The target was a diguanylate cyclase from Gammaproteobacteria, a member of the enzyme family that makes the signalling molecule cyclic di-GMP.

Target sequence: MQYVTTPPLSLIAIDLDHFKAINDQYNHQVGDAVLKEFVHLVQKLLRPSDLLSRTGGEEFAVLLPDTDLEEAGQIAERLRQRLEHCVLAVERQQIRVTISLGVAQYHHPNETIKDWFNSADTLLYRAKRNGRNRVEVEPH

Starting binder, a 79-residue helical minibinder: DDDDDDDRRYIAFILAWAFRRARRNAGDLSISELAKEAIAILKRYLPGILEAIEKLRKKLDAEELRDLAKMAIEFVLNQ

The site comprised a largely hydrophobic strand surface (target L9, L51, A61 and L63), an adjoining helix (I113, K114 and F117) and bordering loops (P7, S49, D66 and H108). All structures and outcomes were computed, and none was measured in an assay. Each candidate was derived from and compared with the best design so far, termed the parent.

## Candidate 1

The binder with R21->F + L46->N was predicted to bind less avidly than the parent, and no reliable complex was obtained. In the parent, binder R21 formed a salt bridge with target D66, and binder L46 lay against target L9, Y106 and I113. Losing the charge pair, placing an amide on that hydrophobic patch, or both, could have been responsible.

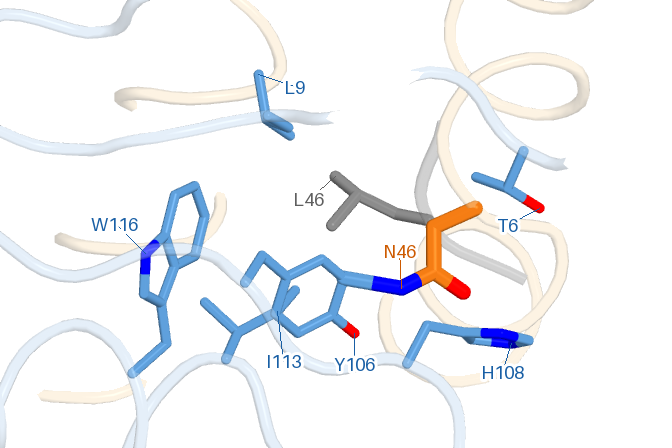
Binder L46->N near target L9, Y106 and I113, with the old side chain in gray, the new one in orange and target residues in blue. The close-ups each come from a single predicted structure, whose polar contacts are dashed; the description keeps to bonds found in a majority of the models.

## Candidate 2

Predicted affinity following Y10->A + Q79->A increased, and this became the parent. In the first helix, alanine 10 gave up the tyrosine's contact with target K114 and hydrogen bond to N118 but still touched F117. Binder D3 and D7 now reached target K114, suggesting that a smaller residue let the helix settle differently. The terminal A79 still met target L51.

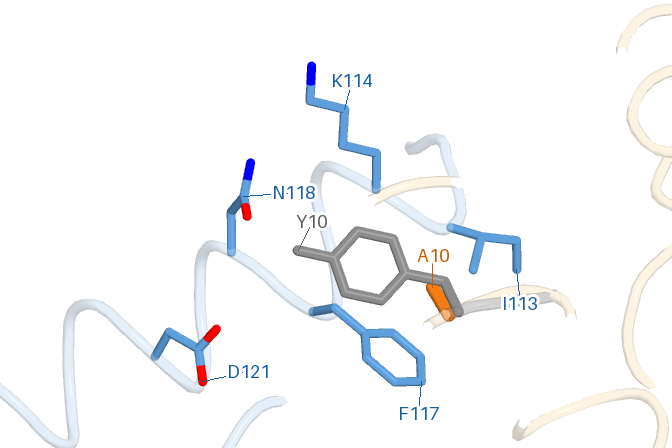
Binder Y10->A near target K114, F117 and N118.

## Candidate 3

Under D7->E + L46->I + N78->G, modelled affinity moved upward, and all three mutations were carried forward. Binder E7 still met target K114, loop residue I46 preserved the hydrophobic contact with target L9, Y106 and I113, and G78 only grazed the target, as asparagine had. These nearly unchanged contacts did not explain the gain.

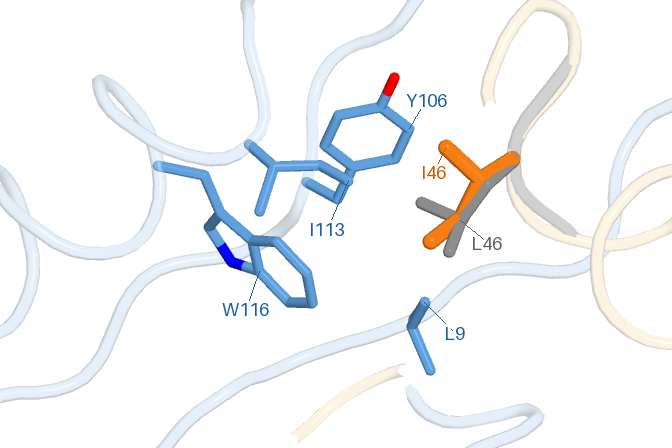
Binder L46->I near target L9, Y106, I113 and W116.

## Candidate 4

The binder with A52->Q + V76->G was expected to bind more avidly and replaced the parent. Unlike alanine, Q52 in the third helix reached target T112 and hydrogen-bonded to the I113 backbone. Binder position 76 remained out of contact, but nearby A79 gained target V39 and a backbone hydrogen bond with target L52. Either the longer polar side chain or a more flexible C-terminus may have helped.

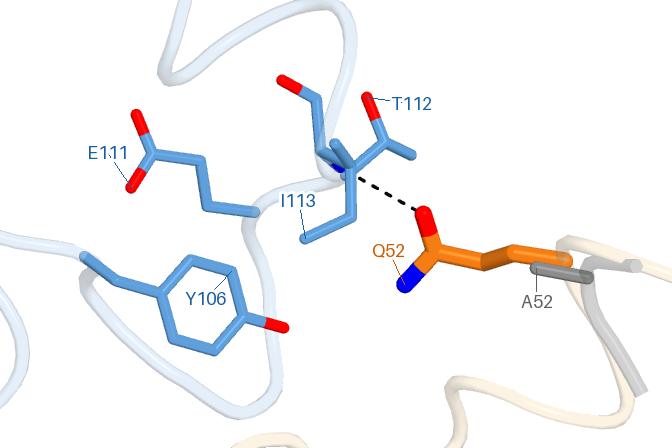
Binder A52->Q near target T112 and I113.

## Candidate 5

Following F13->Y + R44->H, computed affinity was roughly maintained, and the parent was kept. Binder Y13 retained most of the phenylalanine's hydrophobic contacts and added hydrogen bonds to the backbone of target L51, S53 and A61. The cost of burying a hydroxyl may have offset those bonds. Binder H44 rested against target P7, as arginine had.

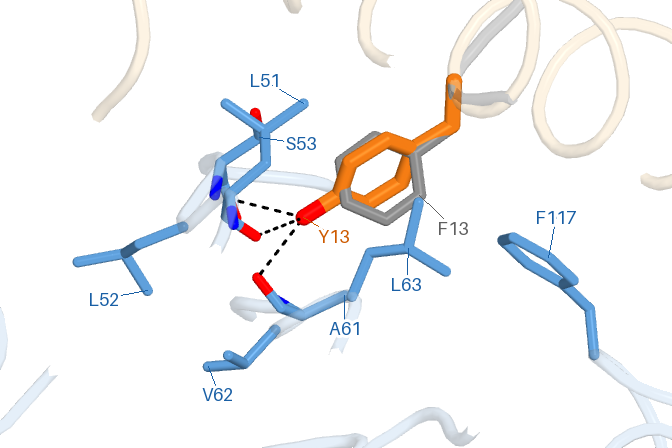
Binder F13->Y near target L51, S53, A61, L63 and F117.

## Candidate 6

Under E7->A + R24->E + F75->A, predicted affinity moved downward. In the fourth helix, F75 had covered target S53 and T55 and made a backbone hydrogen bond to S53; alanine did neither. Binder A7 still touched target K114, though without a complementary charge, and position 24 remained marginal. The missing ring was a plausible cause, but was not isolated here.

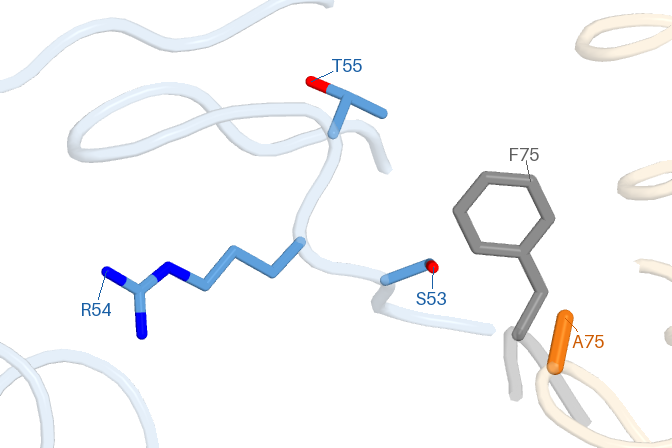
Binder F75->A near target S53, R54 and T55.

## Candidate 7

The binder with A10->M + P47->F was predicted to bind far less avidly than the parent. Binder M10 added contact with target K114, while D3 and E7 lost theirs. In the binder loop, F47 met target P109 in place of the proline's partners, T6 and H108. Crowding of the first helix and loss of the proline's rigidity were both possible explanations.

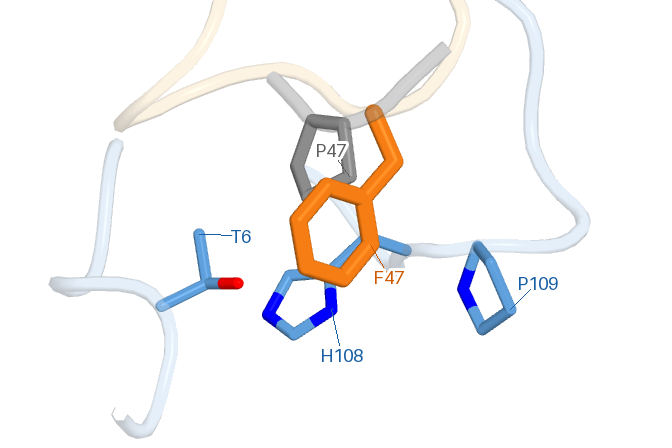
Binder P47->F near target T6, H108 and P109.

## Candidate 8

Modelled affinity following A10->L + Y45->W decreased sharply. At the end of the second helix, W45 still lay against target P7, L9, P65 and D66 but lacked the tyrosine's hydrogen bond to D66. Binder L10 touched target F117, and binder D3 and E7 again lost target K114, consistent with bulk at position 10 displacing the helix.

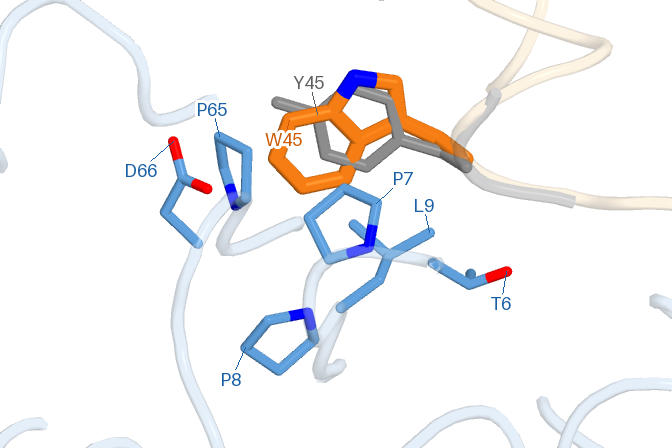
Binder Y45->W near target P7, L9, P65 and D66.

## Candidate 9

Under F13->M + Y45->D, computed affinity moved steeply downward. Binder D45 lost all the tyrosine's contacts and may have been repelled by target D66, whose salt bridge to binder R21 also disappeared. Binder M13 stayed on the strand surface but no longer reached target L11 or L63. New hydrogen bonds from binder W17 and the P47 backbone evidently did not compensate.

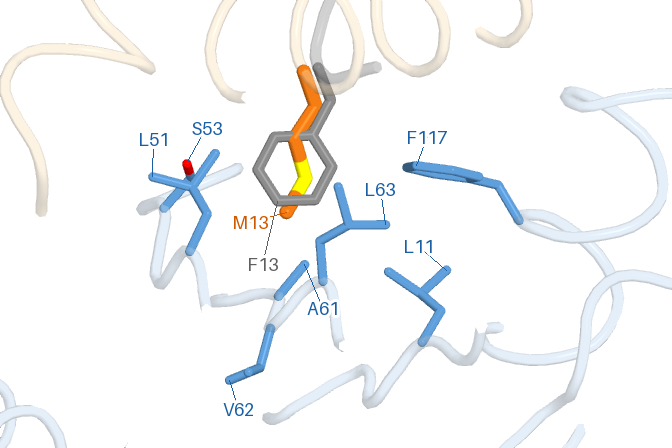
Binder F13->M near target L11, L51, A61, L63 and F117.

## Candidate 10

The binder with A10->V + R21->K + A79->L was expected to bind less avidly than the parent. Despite its positive charge, binder K21 did not keep the salt bridge to target D66, perhaps because lysine is shorter than arginine. Binder L79 lost the alanine's contacts with target V39, L52 and F60, while V10 added target I113. The individual contributions were unresolved.

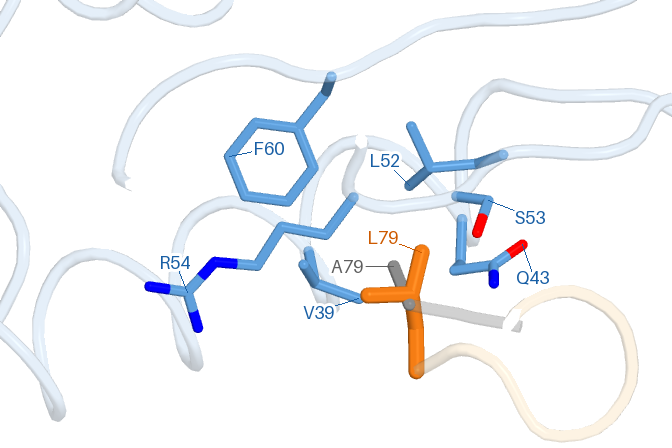
Binder A79->L near target V39, L52, S53 and F60.

## Candidate 11

Predicted affinity following I49->A + A79->L was essentially maintained, and the parent stood. Binder A49 only brushed target I113, but binder Q52 now leaned on that residue, possibly compensating. Binder L79 again lost the terminal contacts. Those contacts therefore appeared dispensable, pointing to position 10 or 21 as the likelier problem in candidate 10.

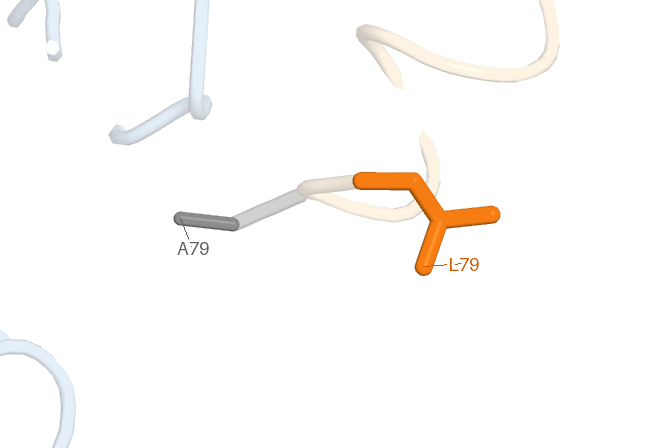
Binder A79->L, with the old binder laid onto the new pose and no target residue close enough to be drawn.

## Candidate 12

Under F75->N, modelled affinity moved downward. The asparagine made no persistent target contact, forfeiting the hold on target S53 and T55, and binder A79 lost target V39 and its backbone bond to L52. This single mutation suggested that the large ring helped seat the binder's C-terminal end, in agreement with candidate 6.

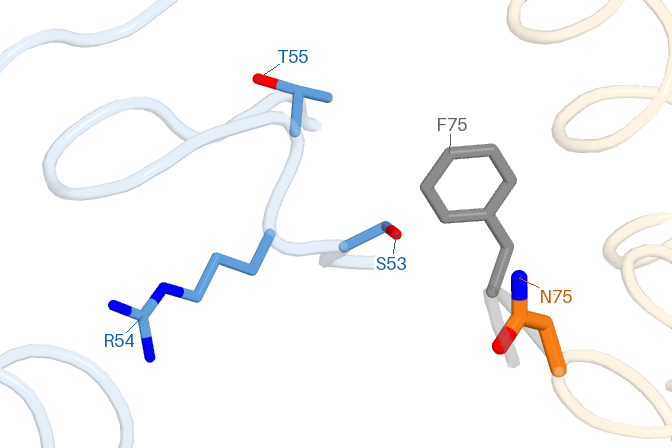
Binder F75->N near target S53, R54 and T55.

## Candidate 13

The binder with R9->N + Q52->T was predicted to bind less avidly than the parent. Threonine 52, probably too short, reached neither target T112 nor the I113 backbone, and binder I49 also lost target I113. Binder R9 had only grazed target T55, so position 52 seemed the likelier source of the decline.

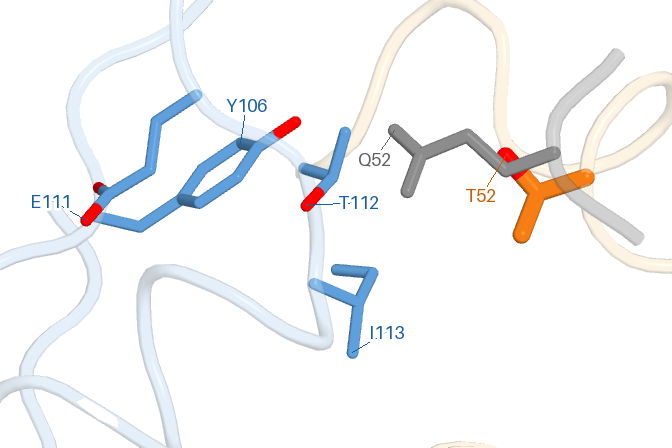
Binder Q52->T near target T112 and I113.

## Candidate 14

Computed affinity following A16->R + R21->Q + R44->Y decreased. Neutral Q21 could not form the salt bridge to target D66. Binder R16 hydrogen-bonded to target S53 while binder F75 lost S53 and T55, suggesting that the arginine displaced the ring. Binder Y44 preserved the contact with target P7.

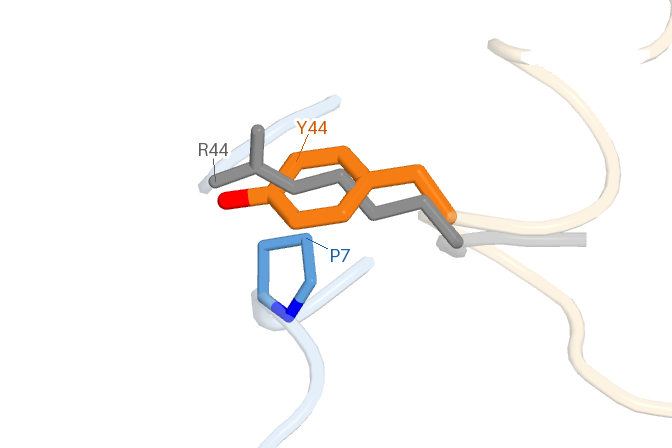
Binder R44->Y beside target P7.

## Candidate 15

Under A16->G, predicted affinity moved upward, and this became the parent. The alanine, in the first helix, had only skimmed target L51; glycine made no lasting contact, and binder F13 lost target L11. The contacts thus did not explain the gain, although removing the methyl group may have eased a tight fit.

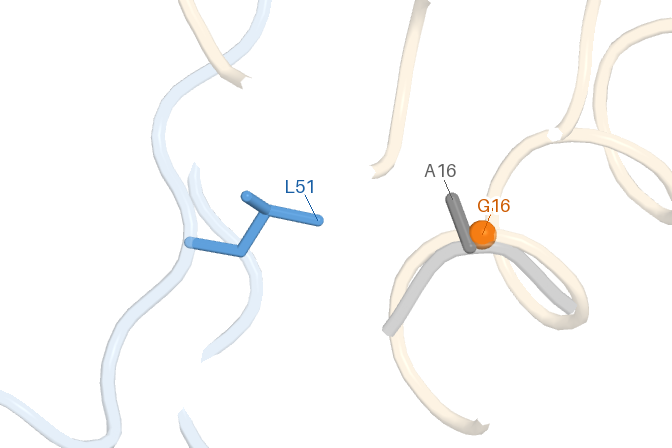
Binder A16->G beside target L51.

## Candidate 16

The binder with R44->K was expected to bind about as avidly as the parent, which was retained. Lysine lay against target P7, as arginine, histidine and tyrosine had. This second-helix position appeared to supply a simple surface contact that did not require arginine.

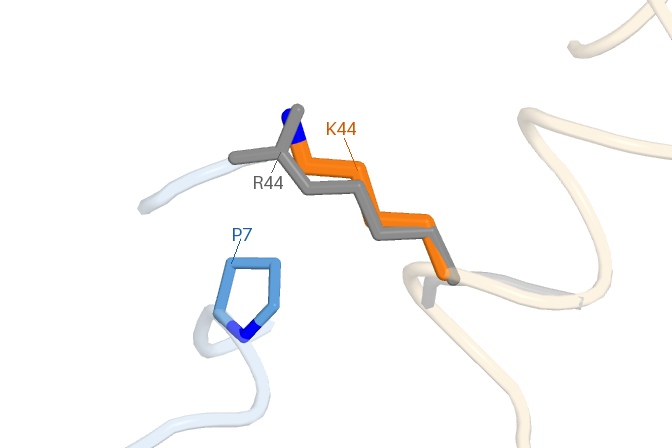
Binder R44->K beside target P7.

## Candidate 17

Modelled affinity following D3->E + R24->L was broadly maintained, and neither mutation was adopted. Binder E3 preserved the salt bridge to target K114, so either acid seemed adequate. Binder L24 lost the hydrogen bond to the target P48 backbone, a peripheral interaction that apparently contributed little.

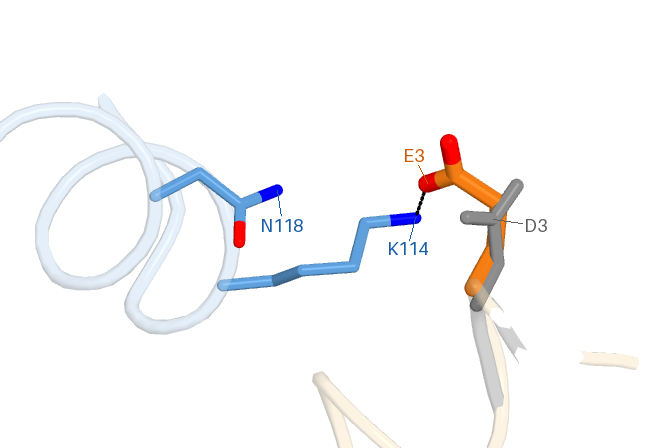
Binder D3->E near target K114 and N118.

## Candidate 18

Under D6->Q + I14->K + I46->V, predicted affinity moved far downward, and no reliable complex was obtained. In the parent, binder I14 sat among target L63, I113, W116 and F117, where a lysine charge would probably be costly to bury. Valine 46 may also have covered target L9, Y106 and I113 less fully. Binder D6 had been marginal, only grazing target N118.

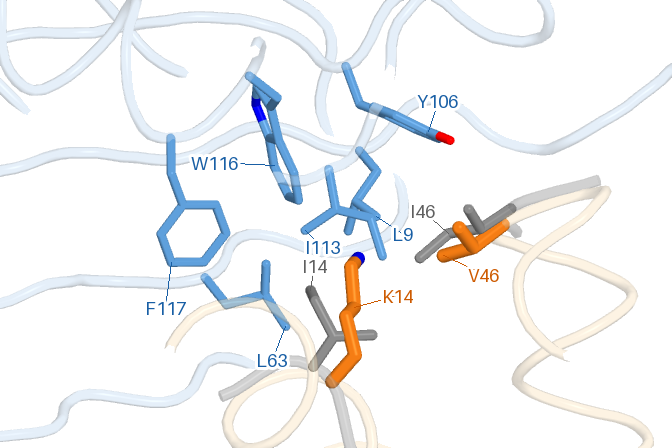
Binder I14->K + I46->V near target L9, L63, Y106, I113, W116 and F117.

## Final design and preferences of the site

Candidate 15 was the best design overall, with a confidently modelled interface and a predicted affinity far above that of the start. It carried D7->E + Y10->A + A16->G + L46->I + A52->Q + V76->G + N78->G + Q79->A.

Final binder: DDDDDDERRAIAFILGWAFRRARRNAGDLSISELAKEAIAILKRYIPGILEQIEKLRKKLDAEELRDLAKMAIEFGLGA

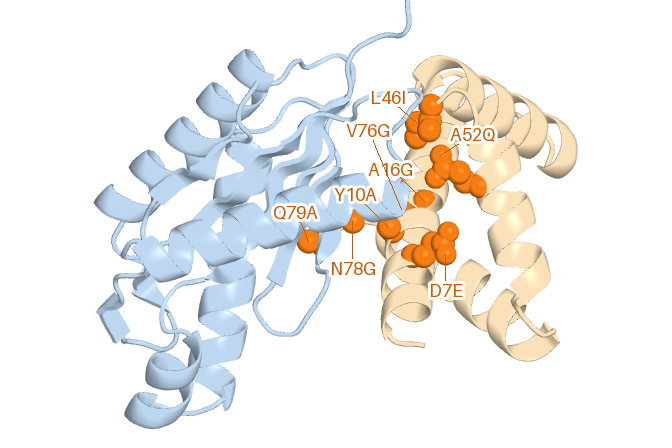
The final complex, with the target in pale blue, the binder in pale orange and side chains that differ from the start as orange spheres.

The predictions favored a hydrophobic core: an aromatic residue at binder position 13, I14 and W17 over target L51, L63 and F117, and I46 against target L9, Y106 and I113. Around it they favored binder Y45 and R21 engaging target D66, P47 beside target H108, Q52 reaching the target I113 backbone, F75 covering target S53 and T55, and acidic residues near target K114. Small residues were preferred at binder positions 10 and 16, whereas positions 24, 44, 49 and 79 tolerated some change.

Most of these preferences were inferred from combined mutations, and W17 was never varied; only positions 16, 44 and 75 were tested alone. Within those limits, the predictions argued against charged or polar residues at binder positions 14 and 46, added bulk at 10 and 16, shortening Q52, and replacing R21, Y45, P47 or F75.